Tuning a minibinder against a GatB/YqeY domain-containing protein

The target is a GatB/YqeY domain-containing protein from Breoghania sp.: MRTRLNAALAEAVENQDKRRAATLRLMLAAINDRADSIRTQGRDGLSTEEILEILHKMVQQREISAAEYENSGQIDLAQQERDEASIILEFLPKQLDEADTEAACQAVVDELGCKGLRDMGRTMAVLRERYEGQMDFTRASCVVKSLLH

The starting binder, which serves as the first template: GAEAQLPGLTGAERRLFLRIVREQERFFNGIHAAVEAEHAAGRPVDEERFIAARDAAIRRFLALSRPLPEPQQAYLQKQRRLGYRRFLDLLDQ

A model of the two together, with the target as the first chain:
């Protein structure tokens, strides 16, 4: 991930895309700070999941701010938040919305032939393998529980 | 404002949060004023120098804010985003 972000930053700087470069620098700063923090706690490096969590939070914060600016009539500020969120999303796997999440859970339940809550662990293991970084697995577990009951 | 983020903090967290809010404000006001002064004097702005100073400051603010709860960290991150966007606007003048 860091190599990919540094390459994108170099390209944005070369293209004089200052806003894209600024967003990429903030992404790298957040990732690097978390890496420094975990190193002082005796851990080696960030997992892919931890990096994706950082980036998802950055998107969420911008989406919240965009909604707030819209509600106060500050449309240009809302658009700036959305533009930055779109840049961050380029580096995340495609995110499943609620309907896509429910459909994915149903499809895995059907594929595995799951019939009851004792199949929950097996179902969730397949979902995690296929949809890592694309799905809220806390919500997915609630959906799977309802499908297997 | 920053006051909306104070409920639920310990005294130490409150002091740290307000300190960082003020330090970030001073830093961005200082950078914005320095860019404006170069423009007013008709001098070209050395963008790389200001970008380097800002990146170093953001790294420091991230480290200082680590002990704060997530809502306060989110507030400080938004403050930095707004300061950064104004900095870019000033460079484009």
């Amino acid at each position: 991930m860091r190599t990919r972000l540094n390459a994108a930053l170099a390209e944005a700087v070369e293209n004089q895309d200052k806003r894209r470069a600024a967003t990429l620098r903030l992404m790298l700063a957040a990732i690097n700070d978390r890496a420094d923090s975990i190193r002082t706690q005796g851990r080696d490096g960030l997992s892919t999941e931890e990096i994706l969590e950082i980036l998802h939070k950055m998107v969420q914060q911008r989406e919240i701010s965009a909604a707030e600016y819209e509600n106060s009539g500050q449309i240009d500020l809302a658009q700036q938040e959305r533009d930055e969120a779109s840049i961050i999303l380029e580096f995340l796997p495609k995110q499943l919305d609620e309907a896509d999440t429910e459909a994915a859970c149903q499809a895995v339940v059907d594929e595995l032939g799951c019939k009851g809550l004792r199949d929950m662990g097996r179902t969730m293991a397949v979902l995690r393998e296929r949809y890592e970084g694309q799905m809220d697995f806390t919500r997915a577990s609630c959906v799977v529980k309802s499908l297997l009951h | 404002g920053a006051e909306a983020q104070l409920p639920g903090l310990t005294g130490a967290e409150r002091r740290l949060f307000l300190r960082i809010v003020r330090e970030q404000e001073r830093f961005f006001n200082g950078i914005h004023a320095a860019v404006e002064a170069e423009h007013a004097a008709g001098r070209p702005v050395d963008e790389e120098r200001f970008i380097a100073a800002r990146d170093a400051a953001i790294r420091r603010f991230l480290a200082l804010s680590r002990p704060l709860p997530e809502p306060q960290q989110a507030y400080l991150q938004k403050q930095r985003r707004l300061g950064y966007r104004r900095f870019l606007d000033l460079l484009d003048q």

Every structure and every effect on binding below is computed, so each is a plausible guess and none is a measurement.

With R85K, in the binder's fourth helix, does the binder become less sticky toward the target? Yes, it is predicted to be far less sticky. Binder R85 forms salt bridges with target E81 and E84, despite the like charge of target R62 nearby. With lysine, no reliable bound arrangement emerges. The charge is unchanged, which suggests that arginine's broad, forked tip matters. The template stays.

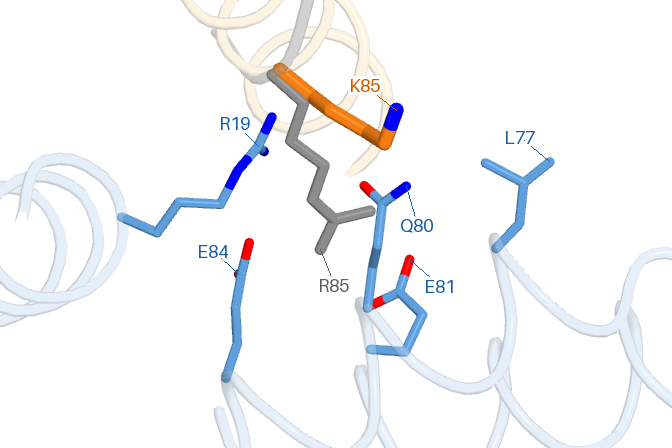
R85K laid onto the template's pose, with the old side chain gray, the new one orange, and target R19, L77, Q80, E81 and E84 blue. In every panel, a dashed line is a polar contact in that particular model; the text follows the consensus of the predictions, so the two can differ.

If I51T, in the third helix, were the only difference from the template, would binding remain the same? No, it is predicted to increase. Both isoleucine and threonine rest against target R25, so the contacts alone do not explain the gain. A smaller, polar side chain may sit more comfortably beside that charge. I51T joins the template.

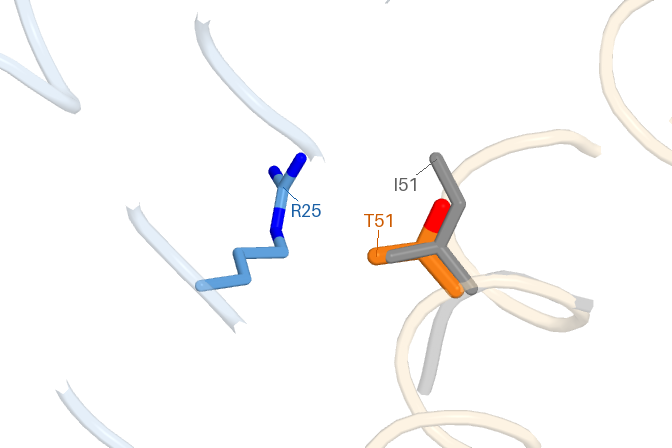
I51T with target R25.

Does R81H, in the fourth helix, improve the fit to the target? No, modelled binding is far worse. Binder R81 lies along the like-charged target R62, hydrogen bonds to target S65 and pairs with target E81. Histidine instead meets target L26, with the binder docked differently. Shorter and mostly neutral, it probably cannot replace those polar links, and R81 stays.

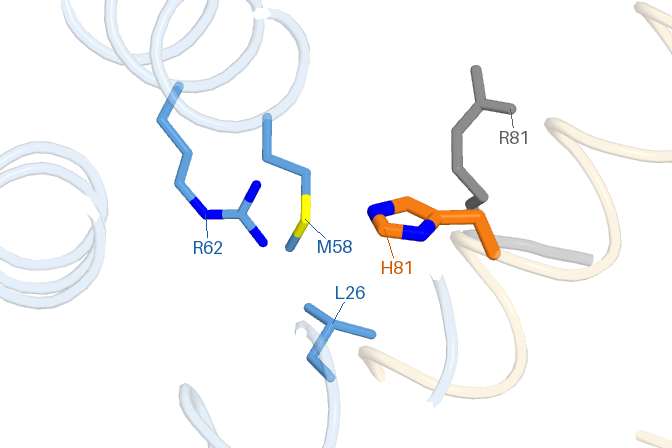
R81H with the old binder laid onto the new pose, showing target L26, M58 and R62.

Is the G83A variant a weaker or stronger partner? Apparently neither, as predicted binding is about the same. This fourth-helix position makes no lasting target contact as glycine or alanine. Binder Y84 loses its packing against target L26, at little apparent cost. The template keeps glycine.

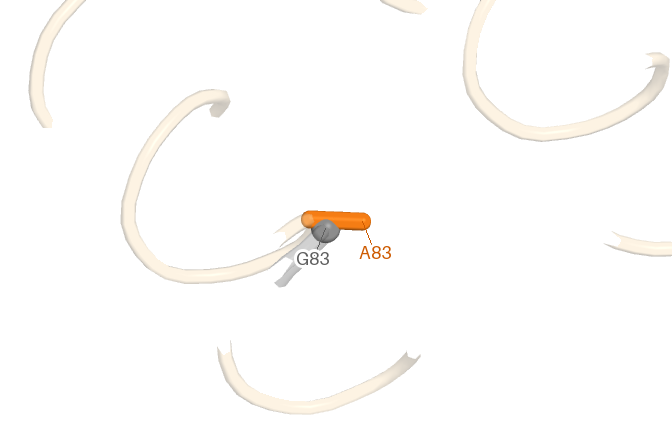
G83A, with no target residue near enough to draw.

True or false: E47Q, in the third helix, would boost affinity? False; predicted affinity falls sharply. Binder E47 forms a salt bridge with target K18, which glutamine only grazes. The side chains are similar in size, so the missing charge is the likely cause. Binder D92 picks up a salt bridge to K18, but this does not compensate, and E47 stays.

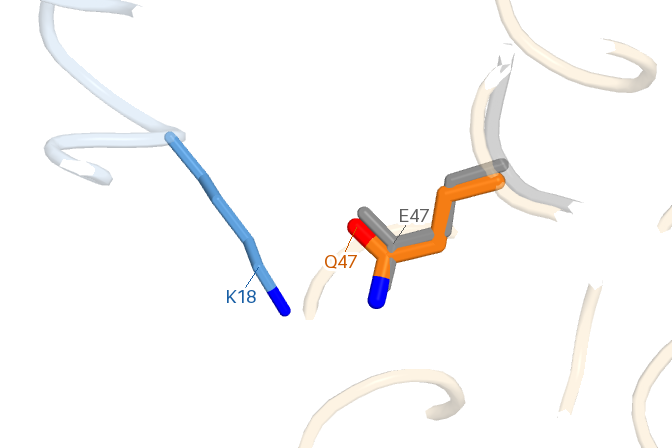
E47Q with target K18.

With D55I, in the third helix, does the binder become less sticky? No, it is predicted to become stickier. Aspartate's salt bridge with target R25 gives way to isoleucine packing against the same residue, and binder R54 no longer sits close to R25's like charge. Binder K78 gains a hydrogen bond to target S65, while binder R85 settles against target R19 despite their shared charge. Arginine offers a hydrocarbon stem, and covering it may be worth more here than an ion pair. D55I joins I51T in the template.

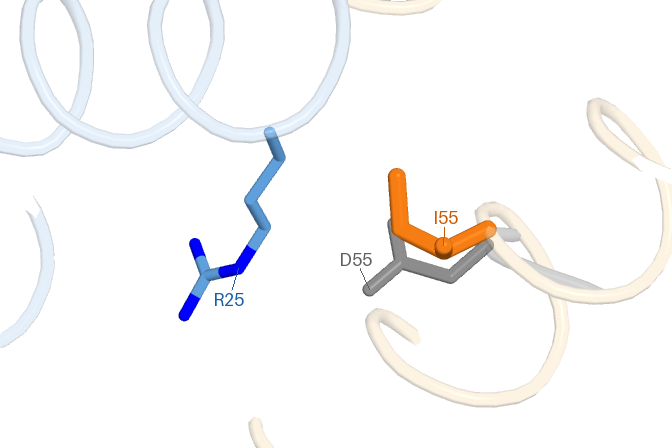
D55I with target R25.

If R81D were the only difference from this new template, would binding remain the same? No, it is expected to decrease greatly. Where arginine reaches target S65 and E81, aspartate leaves the binder without a dependable placement. A short, negative side chain probably misses S65 and repels E81. As with histidine, length and positive charge are both lost, and the mutation is dropped.

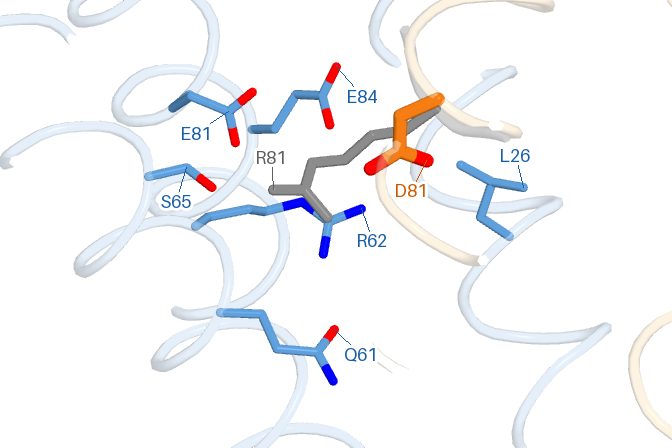
R81D laid onto the template's pose, showing target L26, Q61, R62, S65, E81 and E84.

Does R66E, in the third helix, improve complementarity? No, predicted binding worsens greatly. Binder R66 forms a salt bridge with target D33, hydrogen bonds to its backbone and leans on target S37. Glutamate holds no lasting contact, plausibly because D33 repels it. The binder shifts, and its K78 and R85 lose hold of target S65 and R19, respectively. R66 stays.

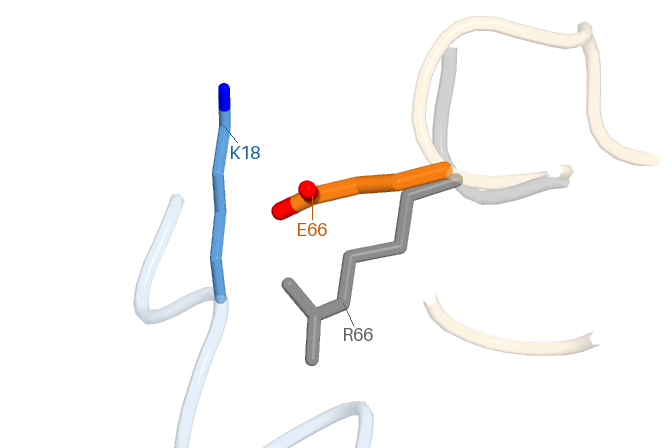
R66E with the old binder laid onto the new pose, showing target K18.

Is the E47L variant a weaker or stronger partner? Much weaker, the prediction suggests. Glutamate both packs and pairs with target K18, while leucine finds no steady partner. The binder shifts, separating its T51 from target R25, its R59 from target D36 and its R66 from the backbone of target D33. Together with E47Q, this trial points to a need for negative charge here, and the template is unchanged.

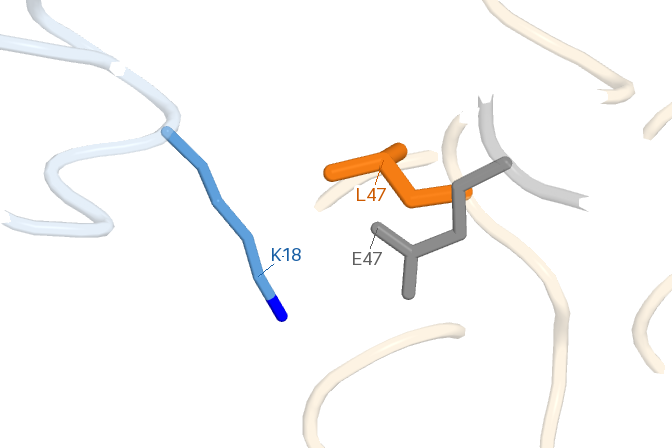
E47L with target K18.

True or false: R66K would boost affinity? False; computed affinity drops steeply. Lysine keeps the salt bridge with target D33 but loses the backbone hydrogen bond and the contact with target S37. Binder K78, R85 and D92 also lose links to target S65, R19 and K18, respectively. Charge alone seems insufficient without arginine's reach and extra hydrogen bond donors, so R66 remains.

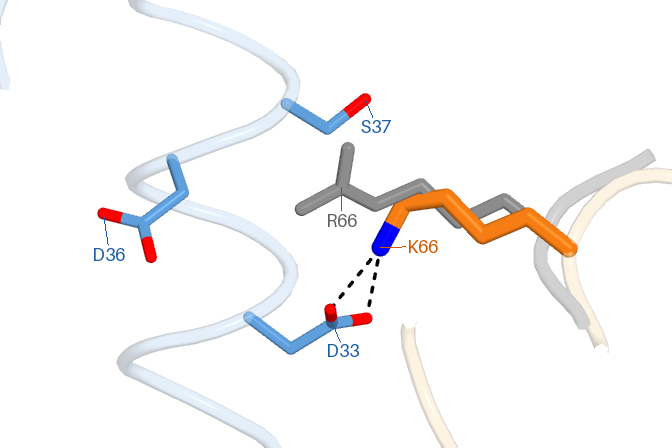
R66K with target D33, D36 and S37.

With E70D, in the fourth helix, does the binder become less sticky? No, it is predicted to be about equally sticky. Either acid forms a salt bridge with target K57, whose flexible side chain can presumably adjust to a shorter partner. The template keeps E70.

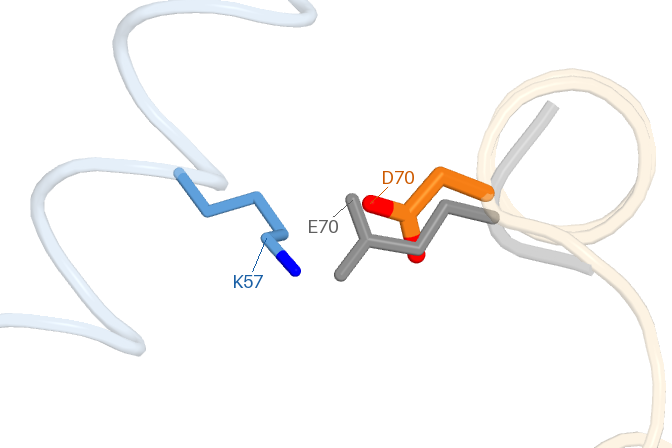
E70D with target K57.

If L82Y, also in the fourth helix, were the only change, would binding remain the same? No, it is predicted to decrease sharply. Leucine merely brushes target Y69 and E81, yet tyrosine yields no trustworthy complex. There may be too little room for a rigid aromatic ring. L82 stays.

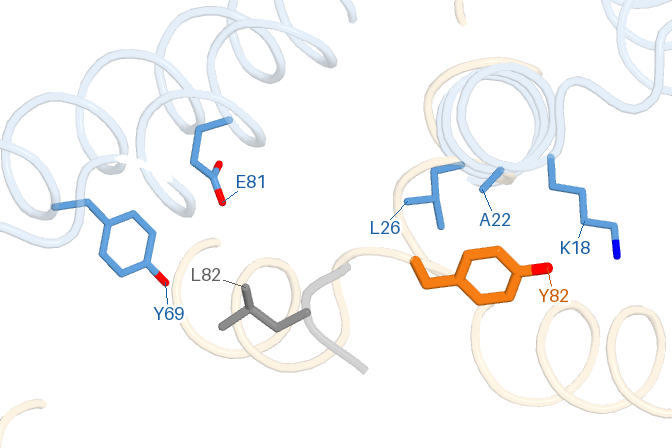
L82Y laid onto the template's pose, showing target K18, A22, L26, Y69 and E81.

Does G1S, in the loop that begins the binder, improve the fit? No, modelled binding is far worse. Neither residue has a steady target contact, yet the binder shifts, and its R59, R66 and K78 lose links to target D36, the D33 backbone and S65, respectively. The contacts do not explain how this mutation causes the shift. G1 stays.

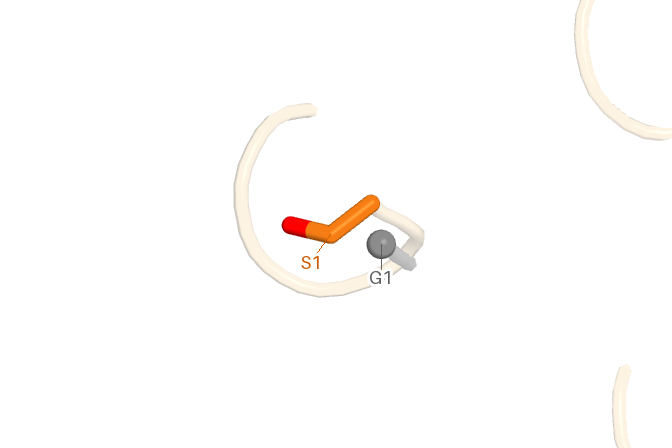
G1S, with no target residue near enough to draw.

Is the L88A variant a weaker or stronger partner? Far weaker, by prediction. From the fourth helix, binder L88 nestles against target K18 and R19, whereas the alanine variant has no convincing docked position. A methyl group is probably too small to cover the hydrocarbon stems of those residues. The template keeps L88.

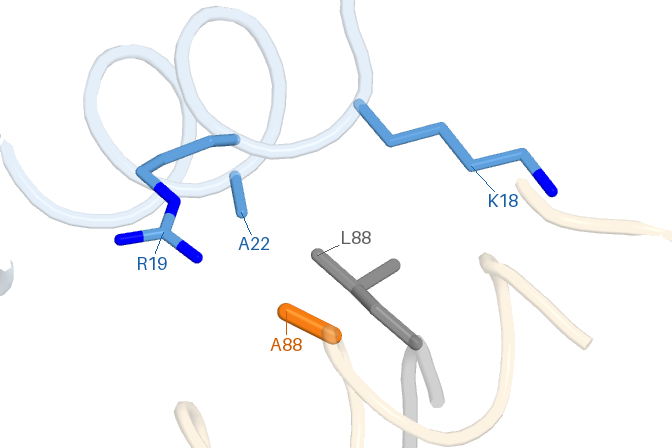
L88A with target K18, R19 and A22.

True or false: T51E would boost affinity? False; predicted affinity goes down. Glutamate keeps threonine's packing against target R25 and adds a salt bridge to it. However, binder R59, R66 and K78 lose their links to target D36, the D33 backbone and S65, and these losses may outweigh the new ion pair. Threonine, the smallest residue tried here, stays.

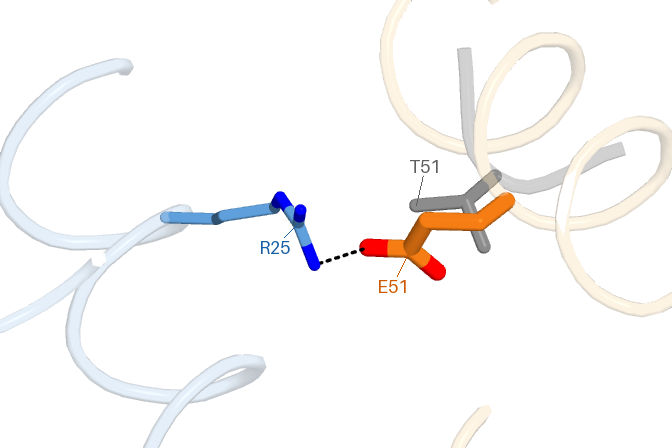
T51E with target R25.

With L82F, does the binder become less sticky? Yes, it is expected to be much less sticky. Leucine's light touch on target Y69 and E81 gives way to a complex that cannot be placed reliably. Phenylalanine lacks tyrosine's hydroxyl and also fares badly, which implicates the ring itself. The mutation is dropped.

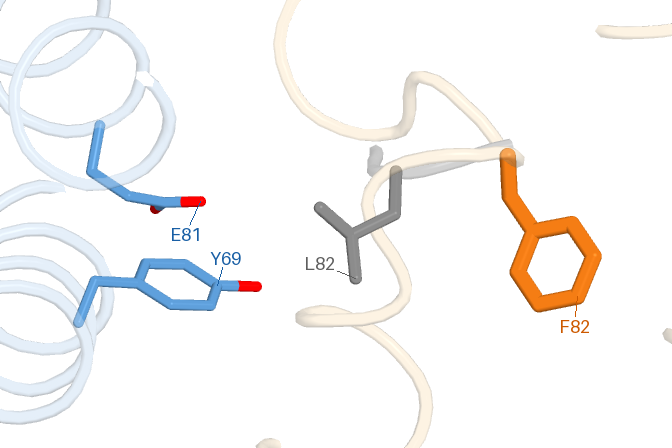
L82F laid onto the template's pose, showing target Y69 and E81.

Does A63R, in the third helix, improve complementarity? No, predicted binding worsens. Like alanine, arginine only skims target D33, forming no salt bridge. Elsewhere, binder K78 loses its hydrogen bond to target S65 and binder R85 leaves target R19, for reasons the local contacts do not reveal. A63 stays.

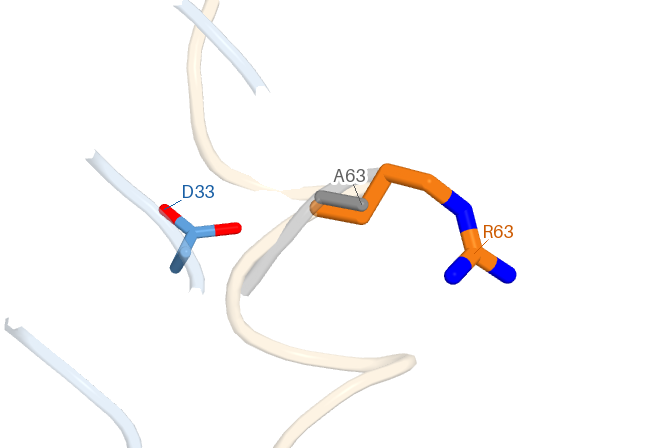
A63R with target D33.

The best design carries I51T and D55I, has a confidently modelled interface and is predicted to bind far better than the start: GAEAQLPGLTGAERRLFLRIVREQERFFNGIHAAVEAEHAAGRPVDEERFTAARIAAIRRFLALSRPLPEPQQAYLQKQRRLGYRRFLDLLDQ

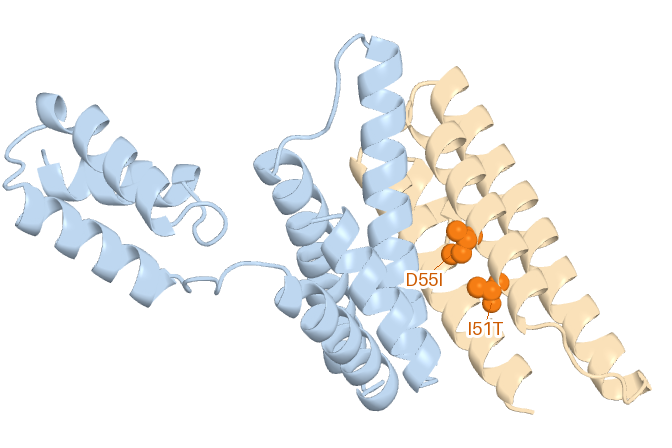
The final complex, with the target pale blue, the binder pale orange and the side chains that differ from the start as orange spheres.

The predictions favor a binder whose third and fourth helices meet this charged, helical surface with well-placed ion pairs and nonpolar packing. On the third helix, they favor an acid at 47 for target K18, small polar threonine at 51 and nonpolar isoleucine at 55 for target R25, and arginine at 66 for target D33 and S37. On the fourth, they favor arginine at 81 for target S65 and E81, arginine at 85 for target E81 and E84, and leucine at 88 for target K18 and R19. Either acid serves at 70, opposite target K57. Binder I58, L62 and Y84 cover the target's nonpolar A22, L26 and A29, and binder R59 and K78 pair with target D36 and E68, though no trial varies these positions.

The predictions disfavor replacing the arginines at 66, 81 or 85, even with lysine at 66 or 85, as well as neutralizing 47, shrinking 88 or putting an aromatic ring at 82. They also count against serine at 1, and against glutamate at 51 or arginine at 63, even though an opposite target charge lies near each of those two.